User: The target is an anti-sigma factor antagonist from Actinomycetota: MSGAEATEFSVETIGSAHGAPVLAVHGQADLHTAPELRAAITNAIDGGAKGMVVDLSEATFIDSMTLGVLLGAVKRLRPTGGKVGIVCVDPHIRRIFEITLLDRVFSIHTDRAGALAVADGSA

The starting nanobody, numbered sequentially, is: QVQLVESGGGLVQPGRSLRLSCAASGYIALRSIMAWYRQAPGKQRELVASIFDIGIAVYADSVKGRFTISRDNGKNTVYLQMNSLKPEDTAVYYCNVILSGYWGQGTQVTVSS

This is the structural model for those sequences.
Amino acid sequence: MSGAEATEFSVETIGSAHGAPVLAVHGQADLHTAPELRAAITNAIDGGAKGMVVDLSEATFIDSMTLGVLLGAVKRLRPTGGKVGIVCVDPHIRRIFEITLLDRVFSIHTDRAGALAVADGSA
Amino acid sequence: QVQLVESGGGLVQPGRSLRLSCAASGYIALRSIMAWYRQAPGKQRELVASIFDIGIAVYADSVKGRFTISRDNGKNTVYLQMNSLKPEDTAVYYCNVILSGYWGQGTQVTVSS
């Protein structure tokens, strides 16, 4: 069963110094991986992030637990006016945001540049 | 297993109010997103409002400003306060746990003079 490595879950944090960090999610994001994603978000906010981007371009699956983790980021950033931008190109994952109306809570973008413009406060 | 029971529907005159309740039995986890949908005769079921476990609520444009969704986690109950009802609000209203496939039986709301 060697094919699982290509879909193995990971979160990479990119560009955390002065701009909004990008949290690039790879693989299946679910209840088993939610603590790792929550830790990455917490570390970014504790490190001073005022907004962030979560890039789901390489995510193969998300569930309601993962959505809850992302909403936790919104709640943590709301007092300072911080925004969470989502990069999402997979139509099946985009549909989840549409059917839950979470596209009214997050800004949904097809690339990092658009999402960062919102998260950095320049849009 | 989750069971959802809607109540509070009825026949009311335009401009009046109704409050729908959705009582959930079983465990509805922190991951739950609760919603109200409605289906008018001959139409597809449409989302009315959704609420997240952290209290963020989102509304369809057709009901924004008139309807309020709320949640009592201690009672496992979700409510829909429907003010300024119009004939076009006539539908069966369904409670749903989003992404779970759990639906209630529906409660009829009829707005007619």
């Amino acid at each position: 069963m060697s094919g699982a490595e290509a879909t193995e879950f990971s979160v990479e944090t990119i560009g955390s110094a002065h701009g909004a960090p990008v949290l690039a999610v790879h693989g299946q994001a679910d209840l088993h991986t939610a603590p790792e994603l929550r830790a990455a978000i917490t570390n970014a906010i504790d490190g001073g992030a005022k907004g962030m981007v979560v890039d789901l371009s390489e995510a193969t699956f998300i569930d309601s637990m993962t959505l809850g983790v992302l909403l936790g980021a919104v709640k943590r950033l709301r007092p300072t006016g911080g925004k969470v931008g989502i990069v999402c190109v997979d139509p099946h994952i985009r549909r989840i945001f549409e059917i839950t109306l979470l596209d009214r809570v997050f800004s949904i973008h097809t690339d990092r540049a658009g999402a960062l413009a919102v998260a950095d406060g320049s849009a | 297993q989750v069971q959802l029971v809607e109540s509070g529907g009825g026949l009311v005159q335009p401009g009046r109010s109704l409050r729908l309740s959705c009582a959930a039995s079983g465990y509805i986890a922190l991951r739950s997103i609760m919603a109200w949908y409605r289906q008018a005769p001959g139409k597809q079921r449409e989302l009315v409002a959704s609420i997240f476990d952290i209290g963020i609520a989102v509304y369809a444009d057709s009901v924004k400003g008139r309807f309020t969704i709320s949640r009592d986690n201690g009672k496992n109950t979700v409510y829909l306060q429907m003010n300024s009802l119009k004939p076009e609000d006539t539908a069966v209203y369904y409670c749903n746990v989003i992404l779970s496939g759990y639906w209630g039986q529906g409660t009829q709301v009829t707005v007619s003079s």

All structures and effects on binding here come from a prediction model, not from measurement.

Is binding lower or higher after the nanobody mutations F52Y+D53Y+I54D?

Model: Lower, by prediction. Neither the starting design nor this CDR2 variant docks reliably, so no contact explains the drop.

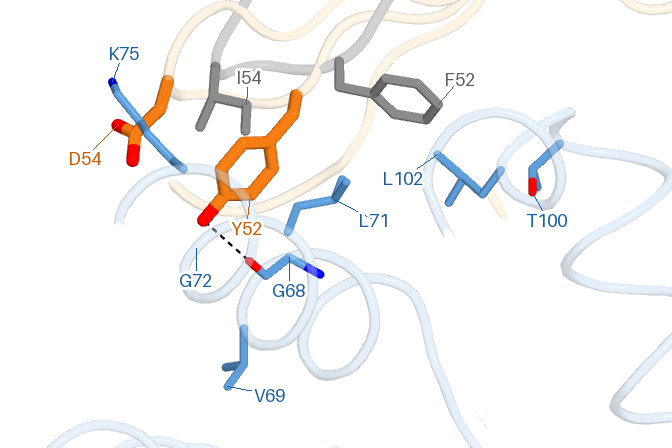
F52Y and I54D near target Gly68, Leu71 and Lys75, with old side chains gray, new ones orange and target residues blue. These views use one predicted model apiece and draw its polar contacts as dashes; a bond that most other predictions lack is treated as absent in the text.

User: Is binding better after R31M+I56L+V58F, or not?

Model: It is predicted to be worse. These mutations make CDR1 and CDR2 more hydrophobic, but the nanobody's placement stays uncertain.

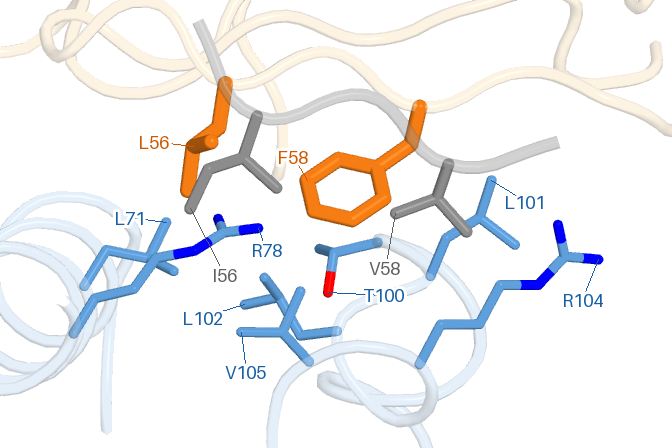
V58F and I56L near target Leu71, Leu101 and Val105.

User: Would R31A+F52L+I98T bind more weakly than the parent, or more strongly?

Model: More weakly, the model suggests. Each CDR gets a smaller side chain, and no dependable interface emerges.

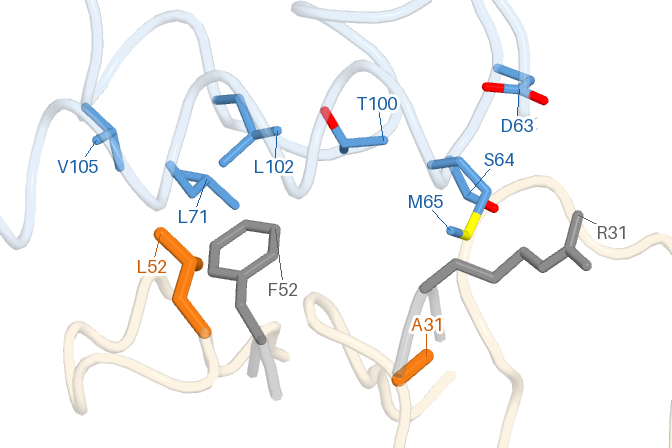
F52L and R31A near target Met65 and Leu71.

User: S50G+I56L+I98S: good idea or bad?

Model: Bad; predicted binding drops. Side chains shrink in CDR2 and CDR3, again without a trustworthy complex to interpret.

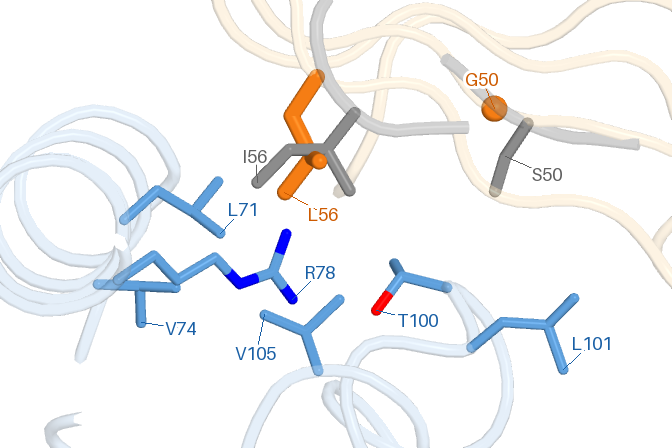
I56L and S50G near target Leu71 and Thr100.

User: How is binding affected by I33V+S50R+I56V?

Model: Negatively, in the prediction. Trimming two isoleucines and adding a positive charge leaves the docking unresolved, so the starting design remains the parent.

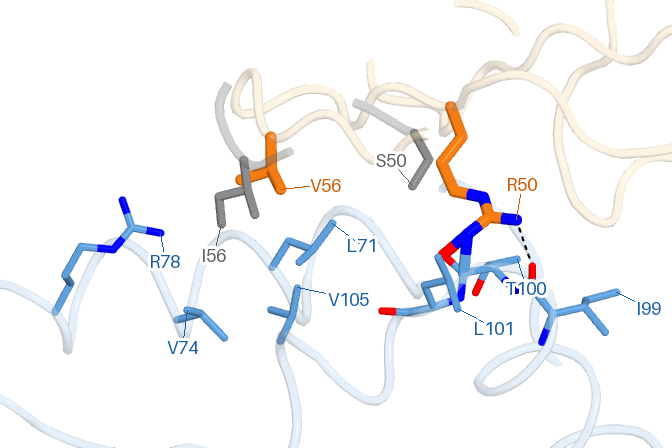
S50R and I56V near target Leu71, Thr100 and Leu101.

User: Does F52Y damage binding?

Model: It doesn't; predicted binding improves. The nanobody now takes a defined position, with its CDR2 Tyr52 against Gly68 and Leu71 of a target helix. Glycine leaves room for a ring, and the added hydroxyl may favor one orientation. This becomes the parent.

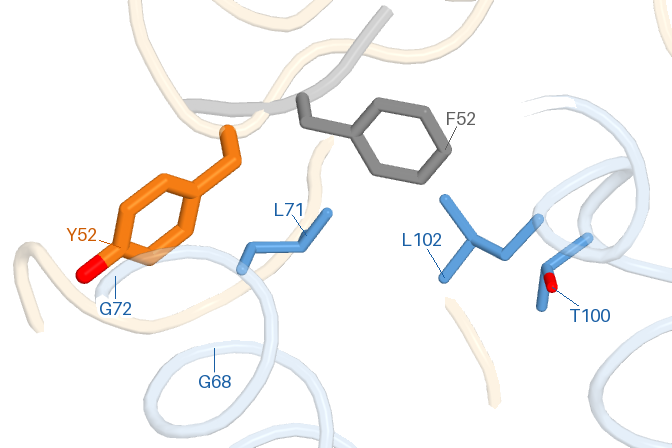
F52Y near target Gly68, Leu71 and Gly72.

User: Is binding lower or higher after S50T+Y52R+I56L?

Model: Much lower, as modelled, and the docking becomes uncertain. In the parent, Tyr52 and Ile56 both rest on target Leu71, while Ser50 only grazes target Thr100. Arginine may suit that nonpolar patch poorly, though its effect isn't isolated.

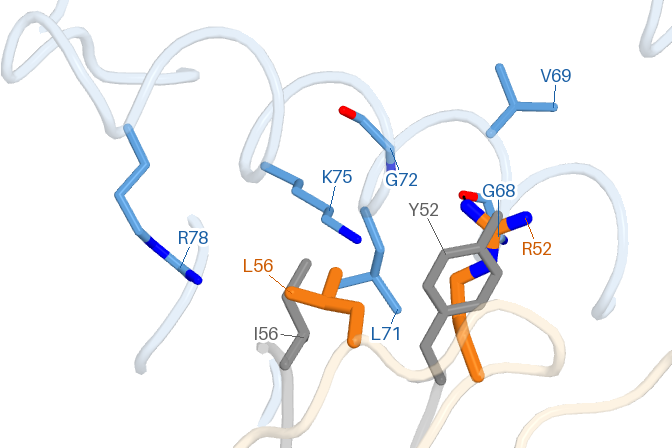
Y52R and I56L near target Gly68, Leu71 and Lys75.

User: Is binding better after D53Y, or not?

Model: It is predicted to be far worse. The parent's Asp53, in CDR2, forms a salt bridge with target Lys75. Tyrosine cannot replace that charge, which may be why this variant has no settled position.

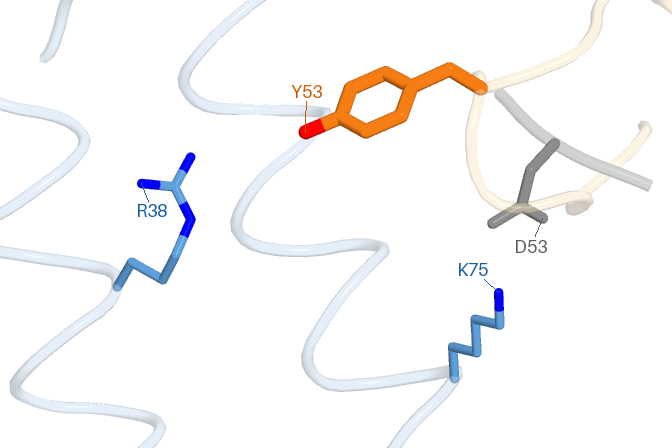
D53Y laid onto the parent's pose, near target Arg38 and Lys75.

User: Would R31G+S32E+L99N bind more weakly or more strongly?

Model: Far more weakly, by prediction, with no reliable docking. The parent's Arg31 lies against target Met65, Ser32 brushes target Ser64 and Met65, and CDR3's Leu99 nestles among target Asp63, Leu67 and Ile96. Losing the arginine's packing or making position 99 polar could each be costly.

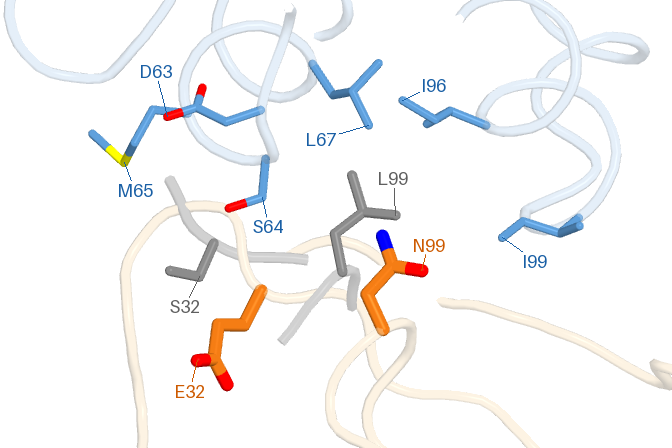
L99N and S32E near target Asp63, Met65, Leu67 and Ile96.

User: D53L+G55P+L99Y: good idea or bad?

Model: Bad; predicted binding falls sharply and the placement is lost. The nanobody gives up its salt bridge to target Lys75, and tyrosine may crowd Leu99's site. Proline also restricts CDR2 where Gly55's backbone hydrogen-bonds to target Arg78.

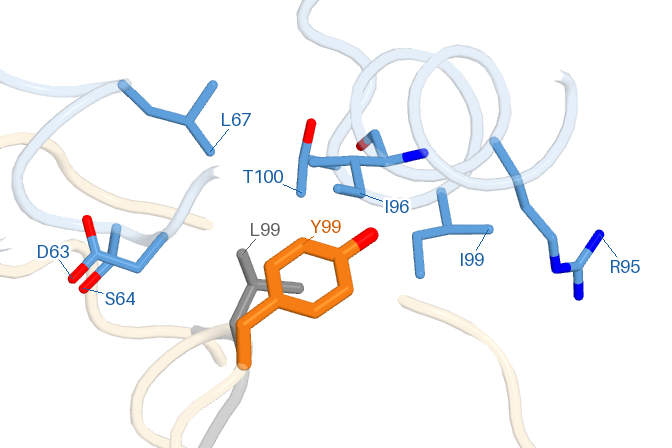
L99Y near target Leu67, Ile96 and Thr100.

User: How is binding affected by I33V+I54D+I98L?

Model: Positively, in the prediction. The nanobody's Ile54 has no steady contact, whereas Asp54 forms a salt bridge with target Lys75. Val33 trades packing on target Leu67 and Leu71 for a backbone hydrogen bond to target Ser64. Leu98 also bonds to that serine through its backbone and keeps the contact with target Thr100.

Nearby, the nanobody's Tyr52 reaches target Gly72, and Leu99 reaches Thr100. This suggests a closer fit, though the credit can't be divided. All three mutations carry forward.

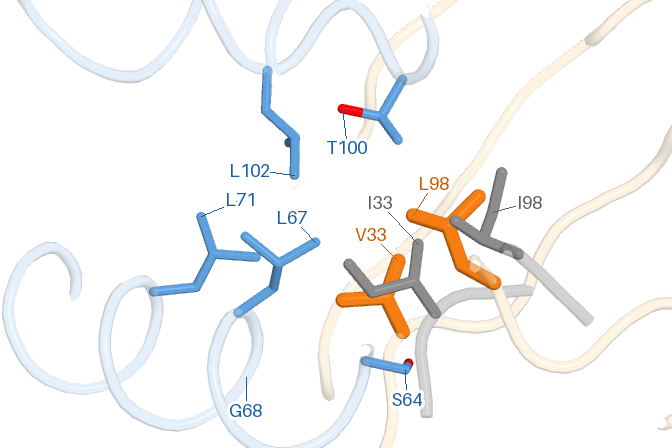
I33V and I98L near target Ser64, Leu67 and Thr100.

User: Does R31Y+S32E+S50P damage binding?

Model: It does; predicted binding suffers badly, and the docking is unresolved. Replacing the nanobody's Arg31 removes a like charge near target Arg38, but also alters the side chain covering target Met65. Glu32 could be repelled by target Asp63, and Pro50 could distort the strand entering CDR2.

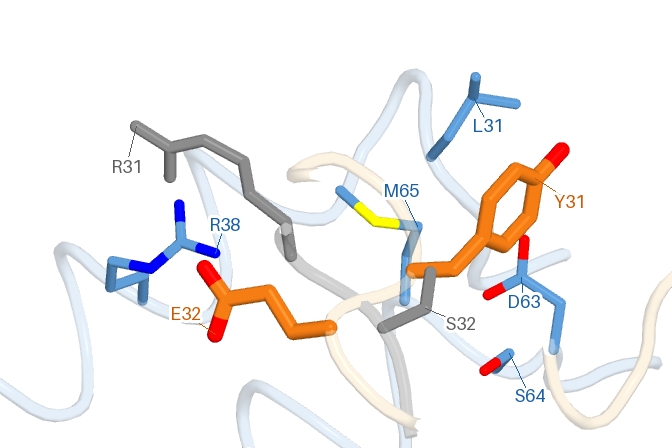
R31Y and S32E laid onto the parent's pose, near target Arg38, Asp63 and Met65.

User: Is binding lower or higher after Y52R+L98T+L99V?

Model: Much lower, as modelled, with no stable placement. The parent's Tyr52 covers target Gly68, Leu71 and Gly72 and hydrogen-bonds to Gly68's backbone. Arginine may fit there poorly, while the shorter CDR3 side chains may not reach target Leu67, Ile96 and Thr100 as the leucines do.

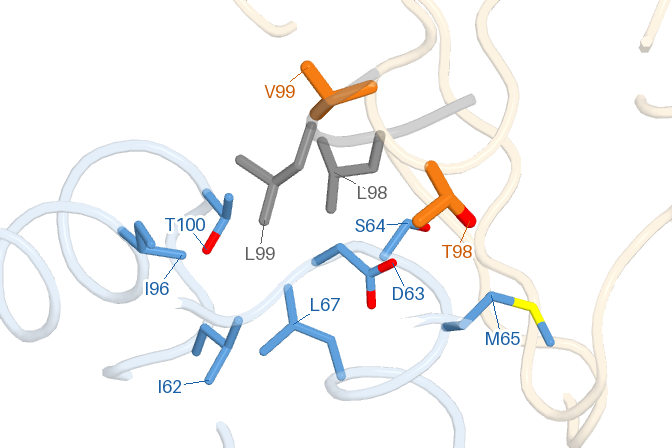
L99V and L98T laid onto the parent's pose, near target Leu67, Ile96 and Thr100.

User: Is binding better after R31E+D54L+I56V, or not?

Model: It is predicted to be worse. The nanobody's Glu31 turns the repulsion with target Arg38 into a salt bridge and still touches target Met65. However, Leu54 loses the bridge to target Lys75, and Val56 keeps target Leu71 and Lys75 but no longer reaches Val74 or Val105. The losses seem to outweigh the gain.

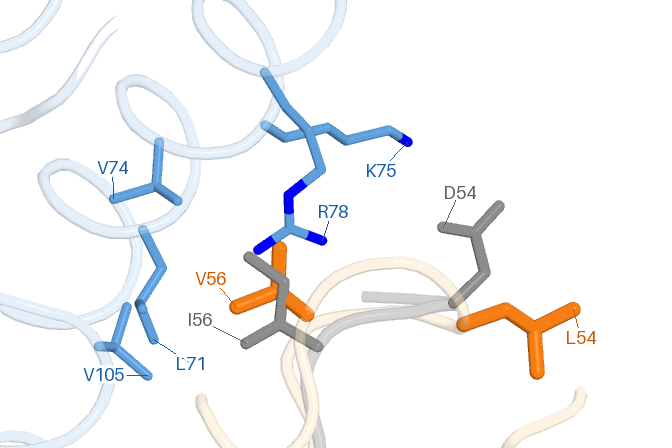
I56V and D54L near target Val74, Lys75 and Val105.

User: Would Y52Q+I56W+V58A bind more weakly or more strongly?

Model: Far more weakly, the model suggests, and it can't place the nanobody reliably. Besides replacing the Tyr52 ring, this variant may overfill Ile56's site between target Leu71 and Val105 and shrink Val58's contact with target Leu101.

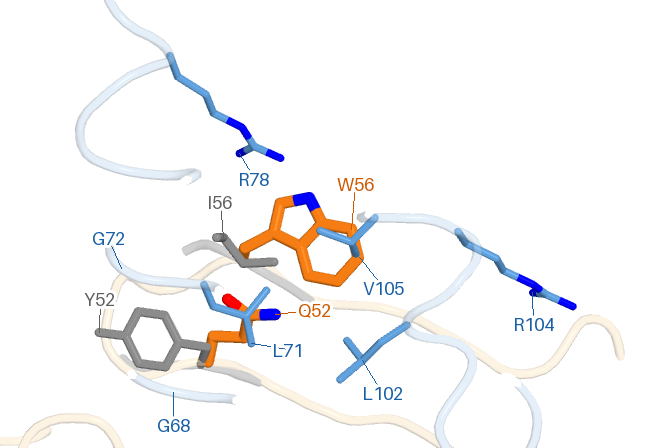
Y52Q and I56W laid onto the parent's pose, near target Gly68, Leu71 and Val105.

User: V33L+Y52D+V58M: good idea or bad?

Model: Bad; predicted binding drops steeply and the docking becomes uncertain. The nanobody's Asp52 would put a charge against target Gly68 and Leu71, while longer side chains replace the valines beside target Ser64 and Leu101. Any of these could contribute.

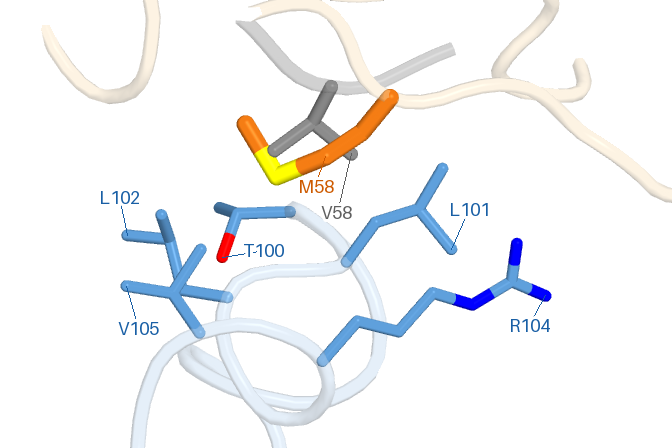
V58M near target Thr100, Leu101 and Arg104.

User: How is binding affected by L30S+Y52S+D53Y?

Model: Very positively, in the prediction, and this becomes the parent. The contacts don't explain why. The nanobody's Ser52 keeps only target Leu71, and neither Ser30 nor Tyr53 touches the target steadily. Positions 53 and 54 both lose their salt bridges to target Lys75, and Ile56 loses target Val74.

D53Y alone is predicted to be very harmful in an earlier parent, so its effect appears to depend on its neighbors. Perhaps the small Ser52 lets CDR2 settle differently.

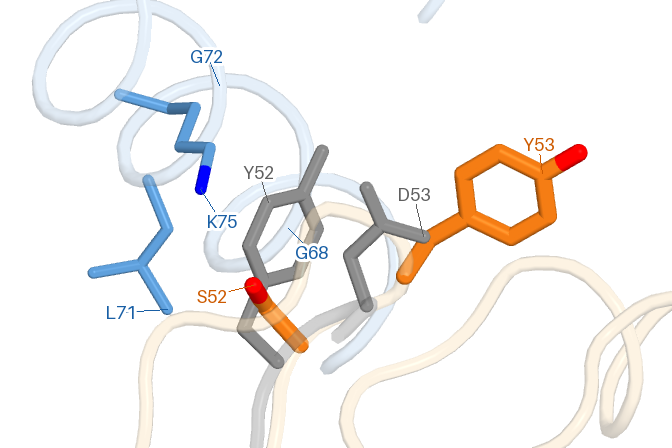
Y52S and D53Y near target Gly68, Leu71 and Lys75.

User: Does D54S damage binding?

Model: It doesn't; predicted binding is about the same. The nanobody's Asp54 now only leans against target Lys75, and serine does likewise, so the charge seems dispensable here. The parent keeps Asp54.

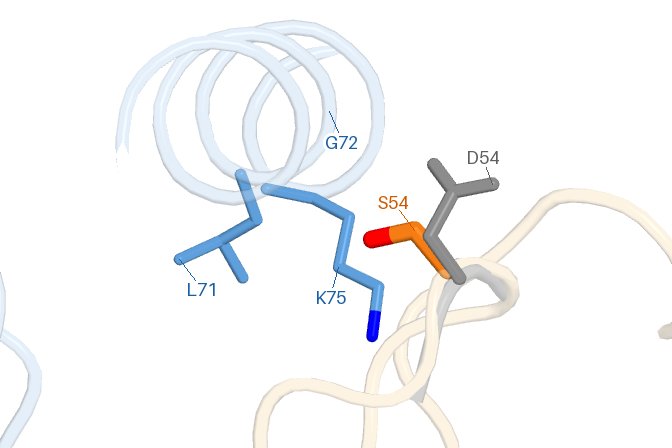
D54S near target Leu71, Gly72 and Lys75.

User: Is binding lower or higher after V33L?

Model: Lower, by prediction. The nanobody's Leu33 keeps the backbone bond to target Ser64 and the packing on Leu67, and adds Leu71. Asp54 also gains a backbone hydrogen bond to target Lys75. But the nanobody's Leu99 loses target Asp63 and Leu67, suggesting that the larger side chain pushes CDR3 aside. Val33 stays.

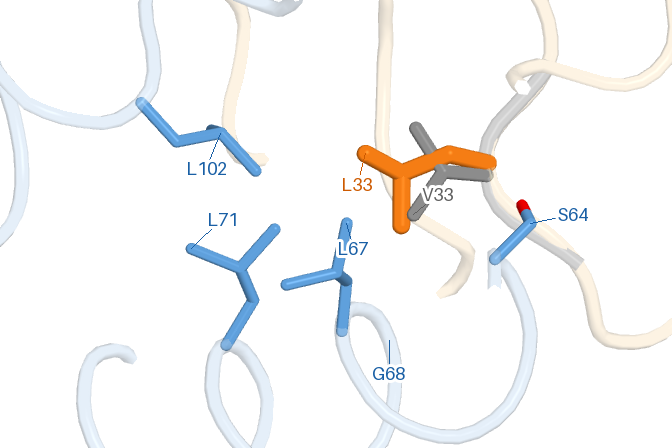
V33L near target Ser64, Leu67 and Leu71.

User: Which design is best overall, and what does this target want?

Model: The best carries L30S+I33V+F52S+D53Y+I54D+I98L. It has a confidently modelled interface and is predicted to bind far better than the start: QVQLVESGGGLVQPGRSLRLSCAASGYIASRSVMAWYRQAPGKQRELVASISYDGIAVYADSVKGRFTISRDNGKNTVYLQMNSLKPEDTAVYYCNVLLSGYWGQGTQVTVSS

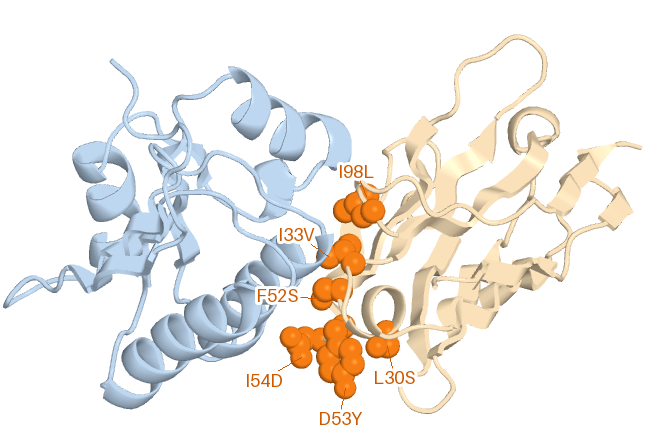
The final complex, with the target pale blue, the nanobody pale orange and side chains that differ from the start as orange spheres.

The predictions favor medium-sized aliphatic side chains on a largely helical, nonpolar surface. The nanobody's Leu99 meets target Leu67, Ile96 and Thr100, with Leu98 also on Thr100. Ile56 spans target Leu71, Lys75 and Val105, while Val58 and framework Leu47 cover target Leu101. At position 33, valine is favored over leucine.

Around that core, the backbones of Val33 and Leu98 hydrogen-bond to target Ser64, and CDR1's Tyr27 and Arg31 rest on target Met65. Target Arg104 pairs with framework Asp61 and the Tyr59 backbone, although those positions are untested. Position 52 is favored as serine, in combination with Ser30 and Tyr53. Aspartate or serine serves at 54, and a salt bridge to target Lys75 appears optional in this setting.

The predictions argue against a charge at 52, glutamate at 32, proline at 50 or 55, and replacing Ile56, Val58 or Leu99, though each of these warnings rests on variants with several mutations.